# A minibinder against DNA gyrase

The target is DNA gyrase from Actinomycetota, possibly a single domain of it.

Target sequence: MEERKNVYLSLHKSFVREGIEYTDRATGEARTFNSATLPKGTVVDGMDVGGYEFSPMFVNESRFKGADFRDIPLLANREVWLRKTVMGPDGQPELDEDGRTVKDTVKVMPAQLKEAVDAGRSRYLAERAEHARQASRAAEHEAPRAQRSVER

Starting binder sequence: SKEDERFARYISEVRSMAYDIYDDKEEQKVFMANRLGNTAVIVAKSEDAKERFSKMIDEAFEEFDRER

Here is the predicted structure of the unmutated complex.
């Protein structure tokens, strides 16, 4: 017997863009959508999917992690399709034979993705704590201004 | 059912968004895949509904693929 439960992916708000504008072609009205980007160090089946994106319809302020985090409900039995633009060796987007940007797509199950995101955040926080201890032993360092710690 | 009809309207809305945001059919499909799963979680009032909506999404993709 399988329980079909929701999976909630939690991301720091810096990884979620809300209010991305587009034009409704039928009415000419401006409308919006959301985008979520996976943090570096999010490893699924040995692949770091950092920088891959997807577009959720609903993004909620996290009740458990507070106002700086967003919870994204995912249907447990449907893959999330992560997309990233393939960059060429010159740092420009790779183009296919039709002149369109080449995209890489990775399909992941919600539980795998949640575990990878949570584990990556734990590693990031552990690394930050170790660096803070080293800075304290070095003495006289000023108050921390680590933007990265807020973004994870 | 009323619940199923509501979700069918969300499928139509998401498809329309995909067409408005992207010109590339594969990008439109990816957009729909991610949004429809997320939408199903919010709209479904039971585990049976989630299963029905998942099947409706599959059918929508089969239709989308045929319409190229």
């Amino acid at each position: 017997m399988e329980e079909r439960k929701n999976v909630y992916l939690s991301l720091h708000k810096s990884f979620v863009r809300e209010g991305i504008e587009y034009t409704d072609r039928a009415t000419g009205e401006a409308r919006t959508f959301n985008s979520a980007t996976l943090p570096k160090g999010t490893v699924v089946d040995g692949m770091d999917v950092g920088g891959y994106e997807f577009s959720p319809m609903f993004v909620n302020e996290s009740r458990f992690k507070g106002a700086d985090f967003r919870d994204i409900p995912l249907l447990a039995n449907r893959e999330v399709w992560l997309r990233k633009t393939v960059m060429g060796p010159d740092g420009q987007p790779e183009l296919d034979e039709d002149g369109r940007t080449v995209k890489d797509t990775v399909k992941v199950m919600p539980a795998q993705l949640k575990e990878a995101v949570d584990a990556g955040r734990s590693r990031y926080l552990a690394e930050r704590a170790e660096h803070a201890r080293q800075a304290s032993r070095a003495a006289e360092h000023e108050a921390p201004r680590a933007q990265r710690s807020v973004e994870r | 059912s009323k619940e199923d009809e509501r979700f069918a309207r969300y499928i139509s809305e998401v498809r329309s968004m995909a067409y408005d945001i992207y010109d590339d059919k594969e990008e439109q499909k990816v957009f729909m895949a991610n949004r429809l799963g997320n939408t199903a979680v919010i709209v479904a009032k039971s585990e049976d509904a989630k299963e029905r909506f998942s099947k409706m999404i599959d059918e929508a993709f089969e239709e989308f693929d045929r319409e190229r």

All structures and outcomes here are computational predictions, with nothing measured in a lab.

## Polar contacts at the edges of the site

The first mutant puts Glu27Phe into the starting binder, which is the template until a mutant outranks it. Predicted affinity is far lower. In the template, Glu27 on helix 2 forms a salt bridge with the target's Lys103. Phenylalanine cannot pair with that charge and brings a bulky hydrophobic ring to a polar spot. That is a plausible cause, but the mutant cannot be placed reliably on the target, so its own contacts are unknown.

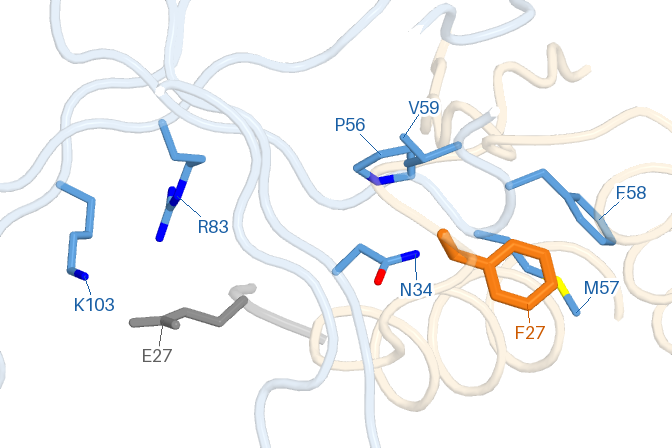
Glu27Phe overlaid on the template's pose, with the old side chain in gray, the new one in orange and target residues, including Arg83 and Lys103, in blue. These views use one predicted model apiece and draw its polar contacts as dashes; some don't hold up in repeat predictions, and the text doesn't count them.

With Lys50His, on helix 3, the modelled interface deteriorates sharply. The binder's Lys50 hydrogen-bonds to target Asn6 and rests against target Leu75. Histidine is shorter, stiffer and mostly uncharged, and its ring may fit poorly here, although the predicted complex is too uncertain to show this. The template keeps its lysine.

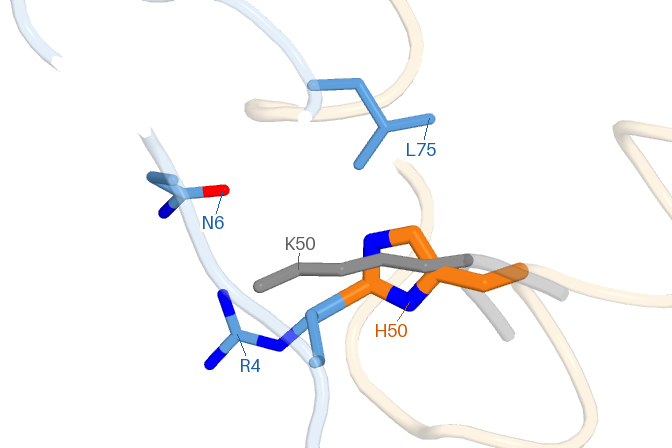
Lys50His beside target residues Arg4, Asn6 and Leu75.

## Helix 2 and the target's exposed backbone

Asn38Val is predicted to diminish binding and is not kept. The binder's Asn38 lies against target Pro56 and Phe58 and hydrogen-bonds to the target's backbone at Met57, Phe58 and Pro73. Valine touches Met57 and Phe58, but its side chain has no polar atoms to offer that backbone. Its neighbours suffer too: binder Arg35 loses its hold on target Pro56, and binder Thr39 leaves target Phe58. Despite the hydrophobic side chains all around, this position appears to need hydrogen bonding.

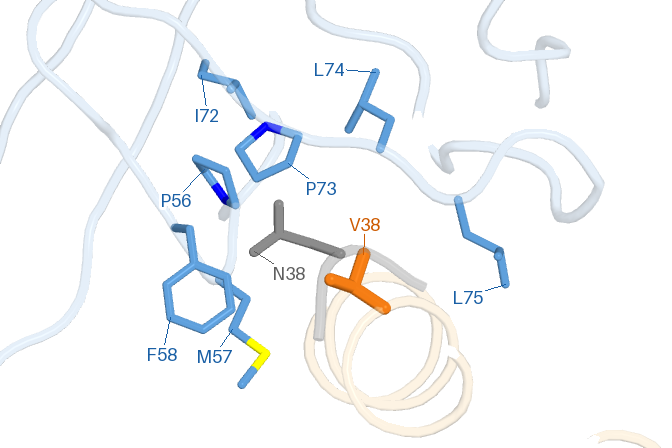
Asn38Val among target residues including Pro56, Met57, Phe58 and Pro73.

Combining Phe31Ile with Asp58Gly gives a much lower predicted affinity, and neither is carried forward. In the template, Phe31 on helix 2 sits against target Phe33 and Ser55, while Asp58 on helix 3 pairs with target Arg78. Isoleucine gives up the aromatic face, and glycine both removes the charge and tends to destabilize a helix. No trustworthy pose emerges, and either mutation could be responsible.

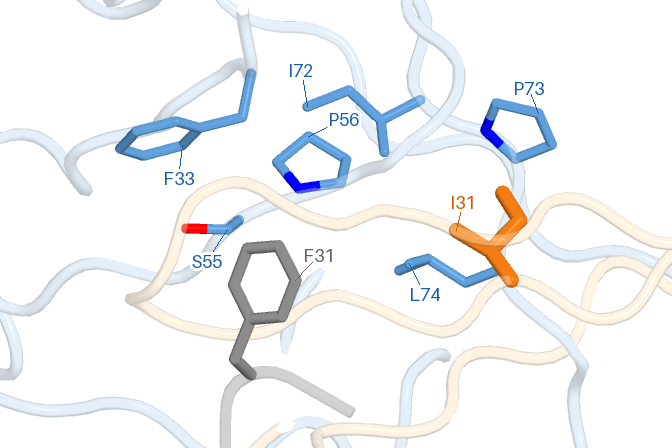
Phe31Ile overlaid on the template's pose, with target residues including Phe33, Ser55 and Pro56.

The next mutant carries Asn34Val and Ile42Val, and the modelled interface deteriorates severely, leaving the binder's position uncertain and the template unchanged. Binder Asn34 contacts target Phe54 and Trp81 and hydrogen-bonds to the backbone of the latter, while binder Ile42 covers target Phe58 and Pro73. Valine cannot make that hydrogen bond at 34, and at 42 it shortens the side chain by a carbon. The first is the larger chemical change, but this mutant does not separate their effects.

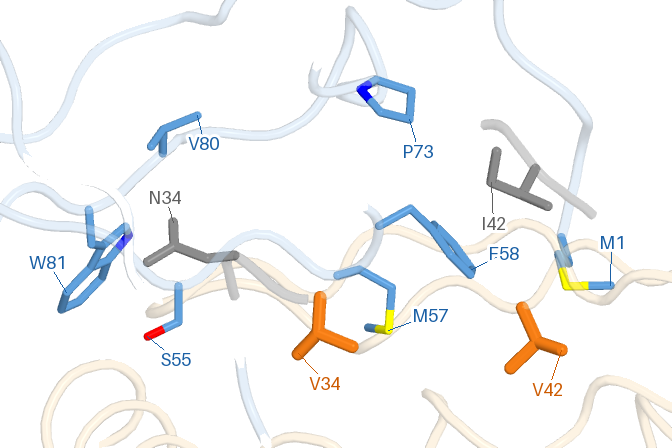
Asn34Val and Ile42Val with target residues including Phe58, Pro73, Val80 and Trp81.

## Helix 1 around target Tyr22

Asp20Tyr is predicted to diminish binding greatly, so the aspartate stays. Binder Asp20 nestles against target Tyr22, Asp24 and Arg25 and hydrogen-bonds to the Arg25 backbone. Its closeness to the like-charged Asp24 might suggest that a neutral residue would help, yet the tyrosine mutant has no dependable placement. The compact fit and backbone bond may be worth more than any relief from repulsion.

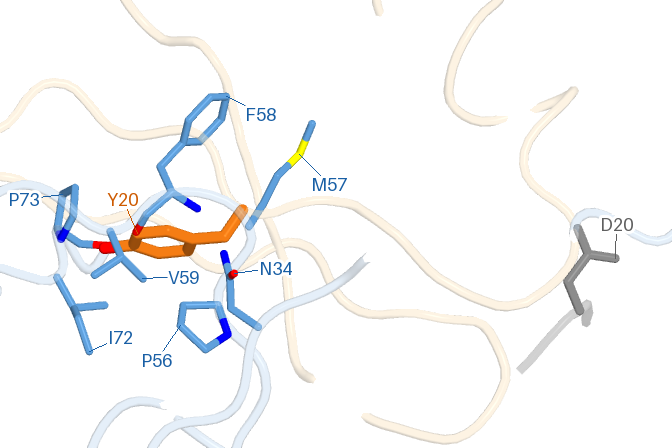
Asp20Tyr overlaid on the template's pose, with target residues including Pro56, Met57, Phe58 and Pro73.

Predicted affinity is lower for Met17Val, which is also set aside. Both side chains reach target Tyr22, but nearby contacts disappear: binder Asp20 comes away from Tyr22, and binder Ile21 and Phe31 come away from target Phe33. Valine, short and a poor helix former, may give too little support to the packing around these aromatic rings.

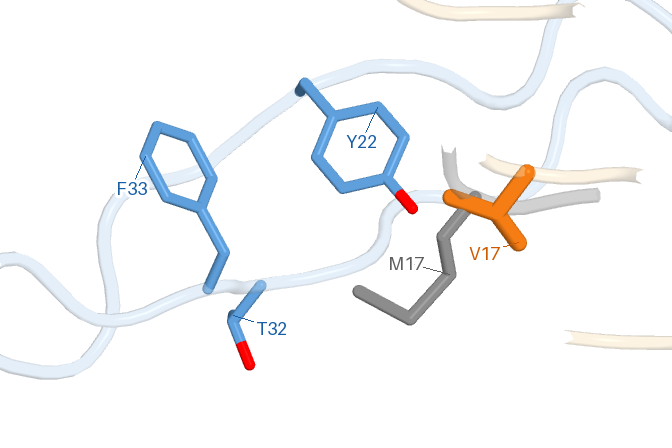
Met17Val near target residues Tyr22, Thr32 and Phe33.

## Helices 2 and 3, from target Lys5 to Trp81

With Val41Ala and Ile42Lys together, the modelled interface improves greatly, and this mutant becomes the template. Near the end of helix 2, Val41 lay against target Asn6, Pro73, Leu74 and Leu75. Alanine keeps the contacts with Pro73 through Leu75, and its backbone now hydrogen-bonds to Asn6, perhaps because a smaller side chain lets the helix approach more closely. Lys42 touches target Phe58 and Pro73 as isoleucine did, presumably through its hydrocarbon stem.

Elsewhere, binder Val43 gains contact with target Phe58, while binder Arg35 and Thr39 stop packing against target Pro56 and Met57, respectively. The credit belongs to the pair, since neither mutation is tested alone.

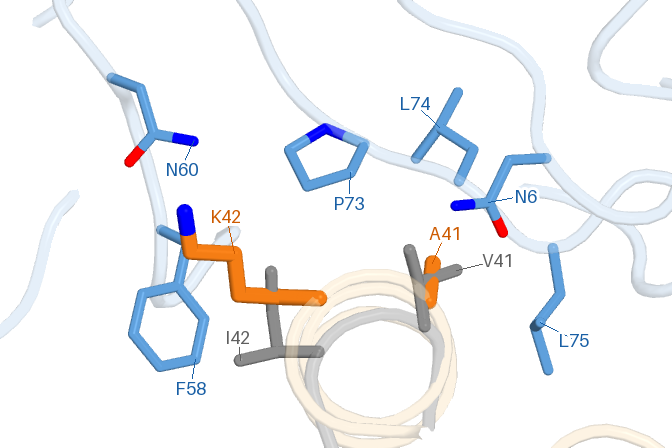
Val41Ala and Ile42Lys with target residues including Asn6, Phe58, Pro73 and Leu75.

Phe61Leu, on helix 3, is predicted to boost binding and joins the template. Either side chain only grazes target Arg78, so the local contacts do not explain the gain. Farther off, the salt bridge from binder Glu27 to target Lys103, missing in the previous template, reappears, and binder Lys50 loses a contact with target Lys5. A small adjustment in how the helices sit is possible.

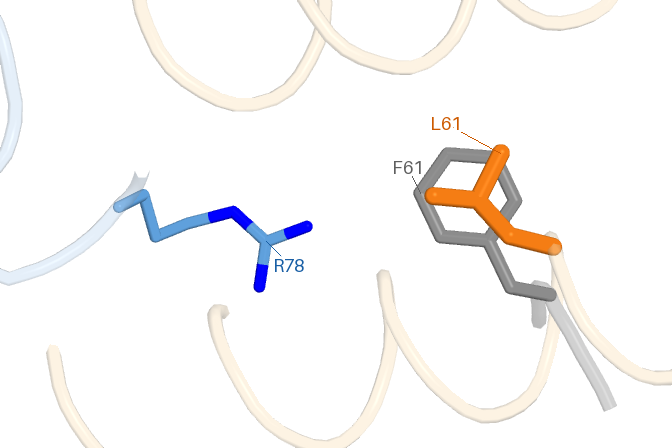
Phe61Leu beside target Arg78.

Adding Ala33Asn and Lys50Ser gives a higher predicted affinity, and both are carried forward. Binder Ala33 simply rested on target Trp81. Asparagine keeps that contact and adds hydrogen bonds to target Arg78 and the backbone of target Glu79. Ser50 gives up the lysine's contacts with target Asn6 and Leu75 and lies against target Lys5, which also gains hydrogen bonds with the binder's backbone at Ala41 and Ala44. Binder Val43 leaves target Phe58. The new polar contacts plausibly outweigh the losses, though each mutation's share is unknown.

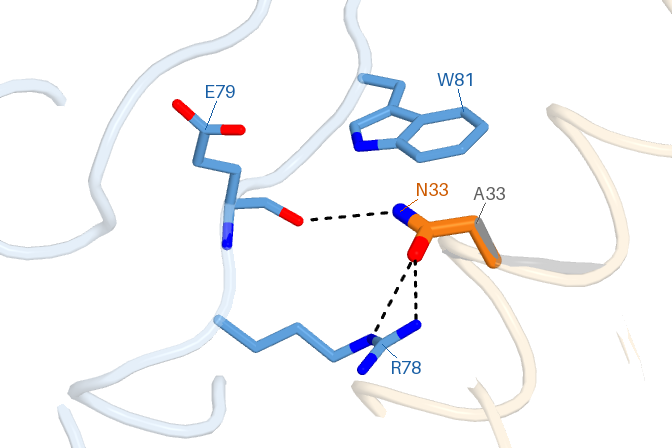
Ala33Asn with target residues Arg78, Glu79 and Trp81.

## The aromatic surface around target Phe33

The modelled interface deteriorates sharply with Ile21Leu and Asn34Ile, and the template stands. On helix 1, Leu21 touches target Tyr22 and Phe33 just as isoleucine does. On helix 2, Ile34 contacts target Phe54, Ser55 and Val80 but loses both the packing and the backbone hydrogen bond with target Trp81. Target Phe33 also exchanges its contact with binder Phe31 for one with binder Met17. Suspicion falls on position 34, since the Asn34Val mutant fares similarly, but a second mutation clouds each case.

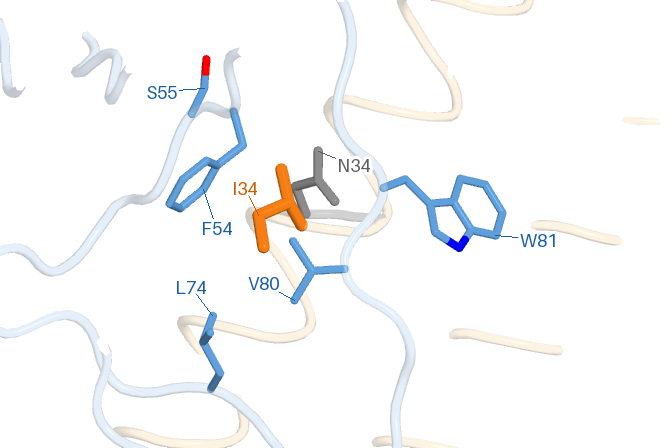
Asn34Ile among target residues Phe54, Ser55, Leu74, Val80 and Trp81.

Ile21Trp alone makes predicted affinity far lower and is dropped. Tryptophan keeps the contact with target Tyr22 but loses target Phe33. Binder Phe31 also parts from Phe33, and the salt bridge between binder Asp23 and target Arg25 breaks. The indole is probably too large for this space and disturbs its neighbours.

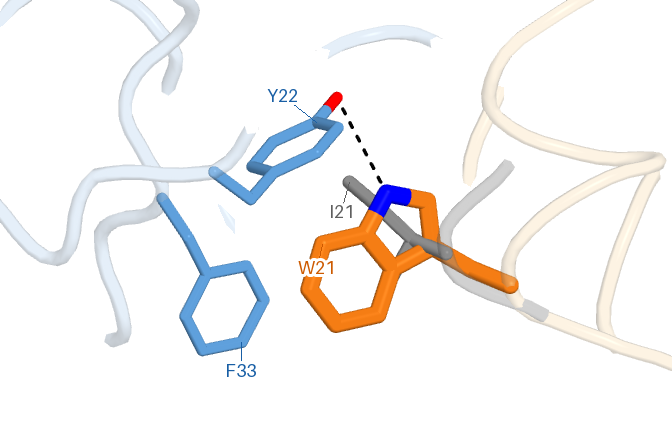
Ile21Trp beside target Tyr22 and Phe33.

Met17Ile leaves predicted affinity about the same, and the template retains methionine. Isoleucine still meets target Tyr22. Binder Phe31 again loses target Phe33, so that loss alone need not be costly. Unlike valine in the earlier template, isoleucine preserves the contacts of binder Asp20 and Ile21. Both residues branch at the beta carbon, which suggests that size matters more here than branching.

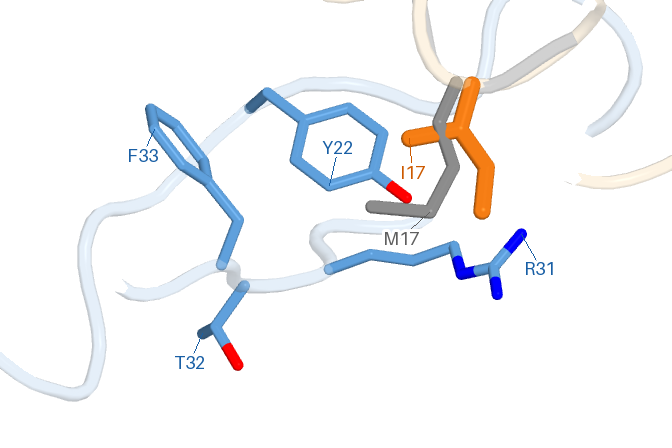
Met17Ile with target residues Tyr22, Arg31, Thr32 and Phe33.

## Helix 2 and the following loop, near target Phe58

Ala44Trp, in the loop after helix 2, is predicted to diminish binding and is not adopted. The backbone hydrogen bond to target Lys5 survives, and the indole finds no target partner. Binder Tyr10 and Val43 even gain contacts with target Met57 and Phe58, respectively. The contacts therefore do not account for the decline, although a large ring with nothing to bury against may be a liability.

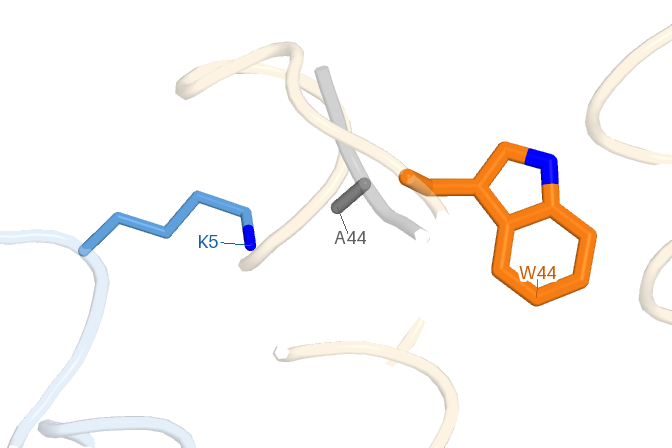
Ala44Trp next to target Lys5.

With Arg35Leu and Asn38Ser, the modelled interface is about as good as before, so the template is unchanged. Binder Arg35 touched target Met57, and leucine extends that contact to target Ser55 and Pro56. Ser38 lies against Pro56 and Met57 and keeps the hydrogen bonds to the target's backbone at Met57 and Phe58, but not at Pro73. Binder Asn34 and Thr39 lose contact with target Phe54 and Phe58, respectively. Compared with Asn38Val, this supports a need for hydrogen bonding at 38, though the leucine could be offsetting a cost of serine.

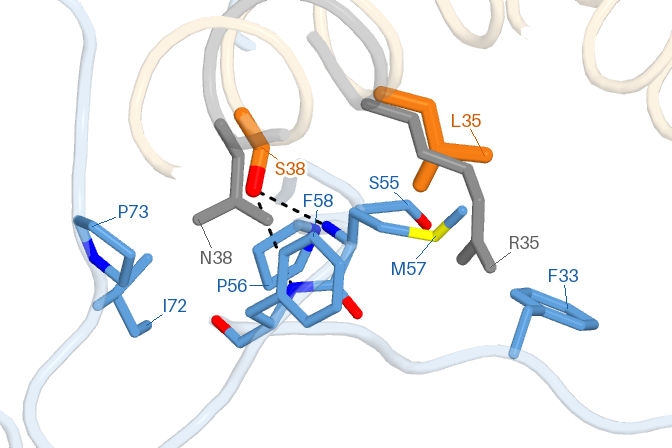
Arg35Leu and Asn38Ser with target residues including Ser55, Pro56, Met57, Phe58 and Pro73.

## Side chains facing target Tyr22 and Trp81

Ile21Val has little effect on predicted binding, and isoleucine stays. Valine maintains the contacts with target Tyr22 and Phe33. The position thus seems to accept a slightly smaller aliphatic residue far more readily than a bulky tryptophan.

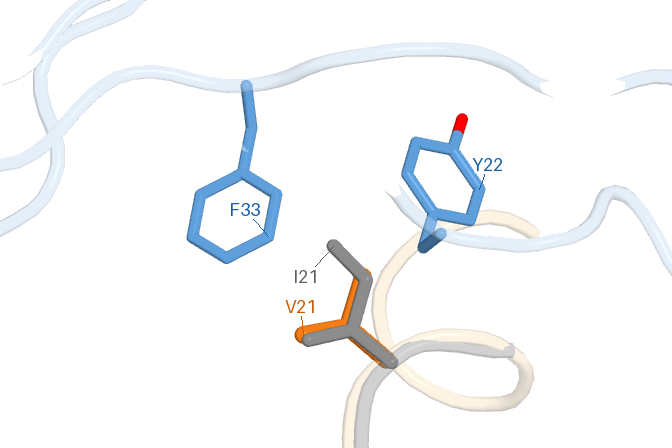
Ile21Val beside target Tyr22 and Phe33.

For Asn33His with Ser50Lys, predicted affinity is essentially unchanged, and the template remains. His33 keeps the hydrogen bond to the backbone of target Glu79 and the packing against target Trp81, and trades the bond to target Arg78 for one to Trp81. Lys50 recovers its contacts with target Asn6 and Leu75, while the backbone bonds from binder Ala41 and Ala44 to target Lys5 disappear. Binder Thr39, Val43 and Glu47 gain contacts with target Met57, Phe58 and Arg4, respectively. These look like alternative arrangements of similar worth.

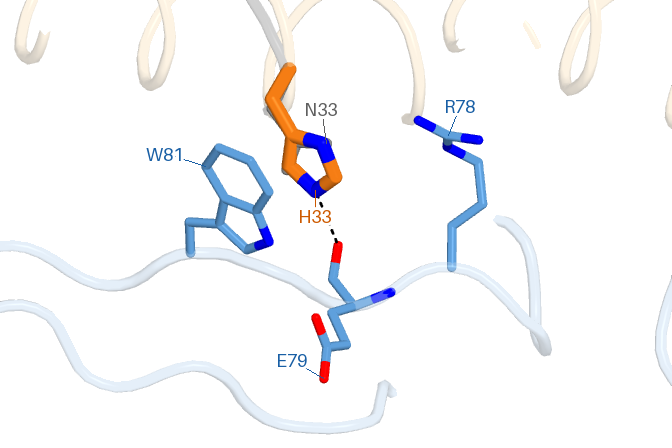
Asn33His with target residues Arg78, Glu79 and Trp81.

## The interface as a whole

The best design is the template carrying Ala33Asn, Val41Ala, Ile42Lys, Lys50Ser and Phe61Leu. Its predicted affinity is far higher than that of the starting binder, and its interface is modelled with confidence.

Final binder sequence: SKEDERFARYISEVRSMAYDIYDDKEEQKVFMNNRLGNTAAKVAKSEDASERFSKMIDEALEEFDRER

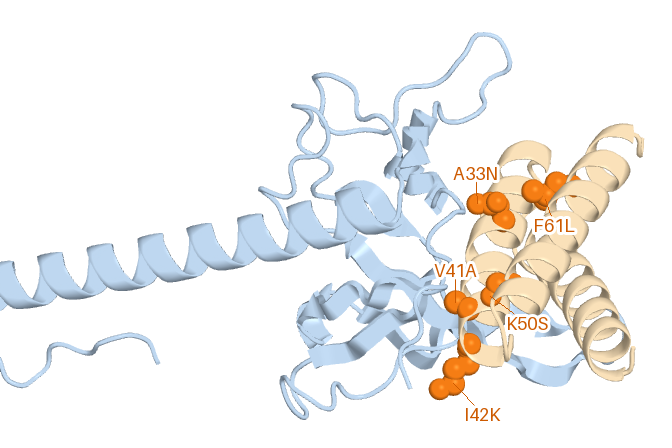
The whole final complex, with the target in pale blue, the binder in pale orange and side chains that differ from the start as orange spheres.

The predictions favor a helix 2 that offers polar side chains to the target's exposed backbone. That means asparagine at binder position 34 for target Trp81, asparagine at 38 for target Met57 and Phe58 (or serine, seen only alongside Leu35), and asparagine or histidine at 33 for target Glu79. At the helix's end they favor Ala41 paired with Lys42, with the binder's backbone within reach of target Lys5 and Asn6. Helix 3 does best with Leu61 and either serine or lysine at 50.

Around target Tyr22 and Phe33, the preferred binder residues are medium-sized and hydrophobic: methionine or isoleucine at 17, and isoleucine or valine at 21. Acidic binder residues line the edges, with Asp20 and Asp23 at target Arg25, Glu27 at target Arg83 and Lys103, and Asp58 at target Arg78. Binder Phe31 and Asp58 are both worth keeping, although they are only tested together.

The predictions argue against aromatic replacements like those tried at binder positions 20, 21, 27, 44 and 50, against valine at 17 or 38 and, less directly, against branched hydrophobic residues at 34. Where a binder side chain hydrogen-bonds to this target's backbone, they favor preserving that ability, even in hydrophobic surroundings.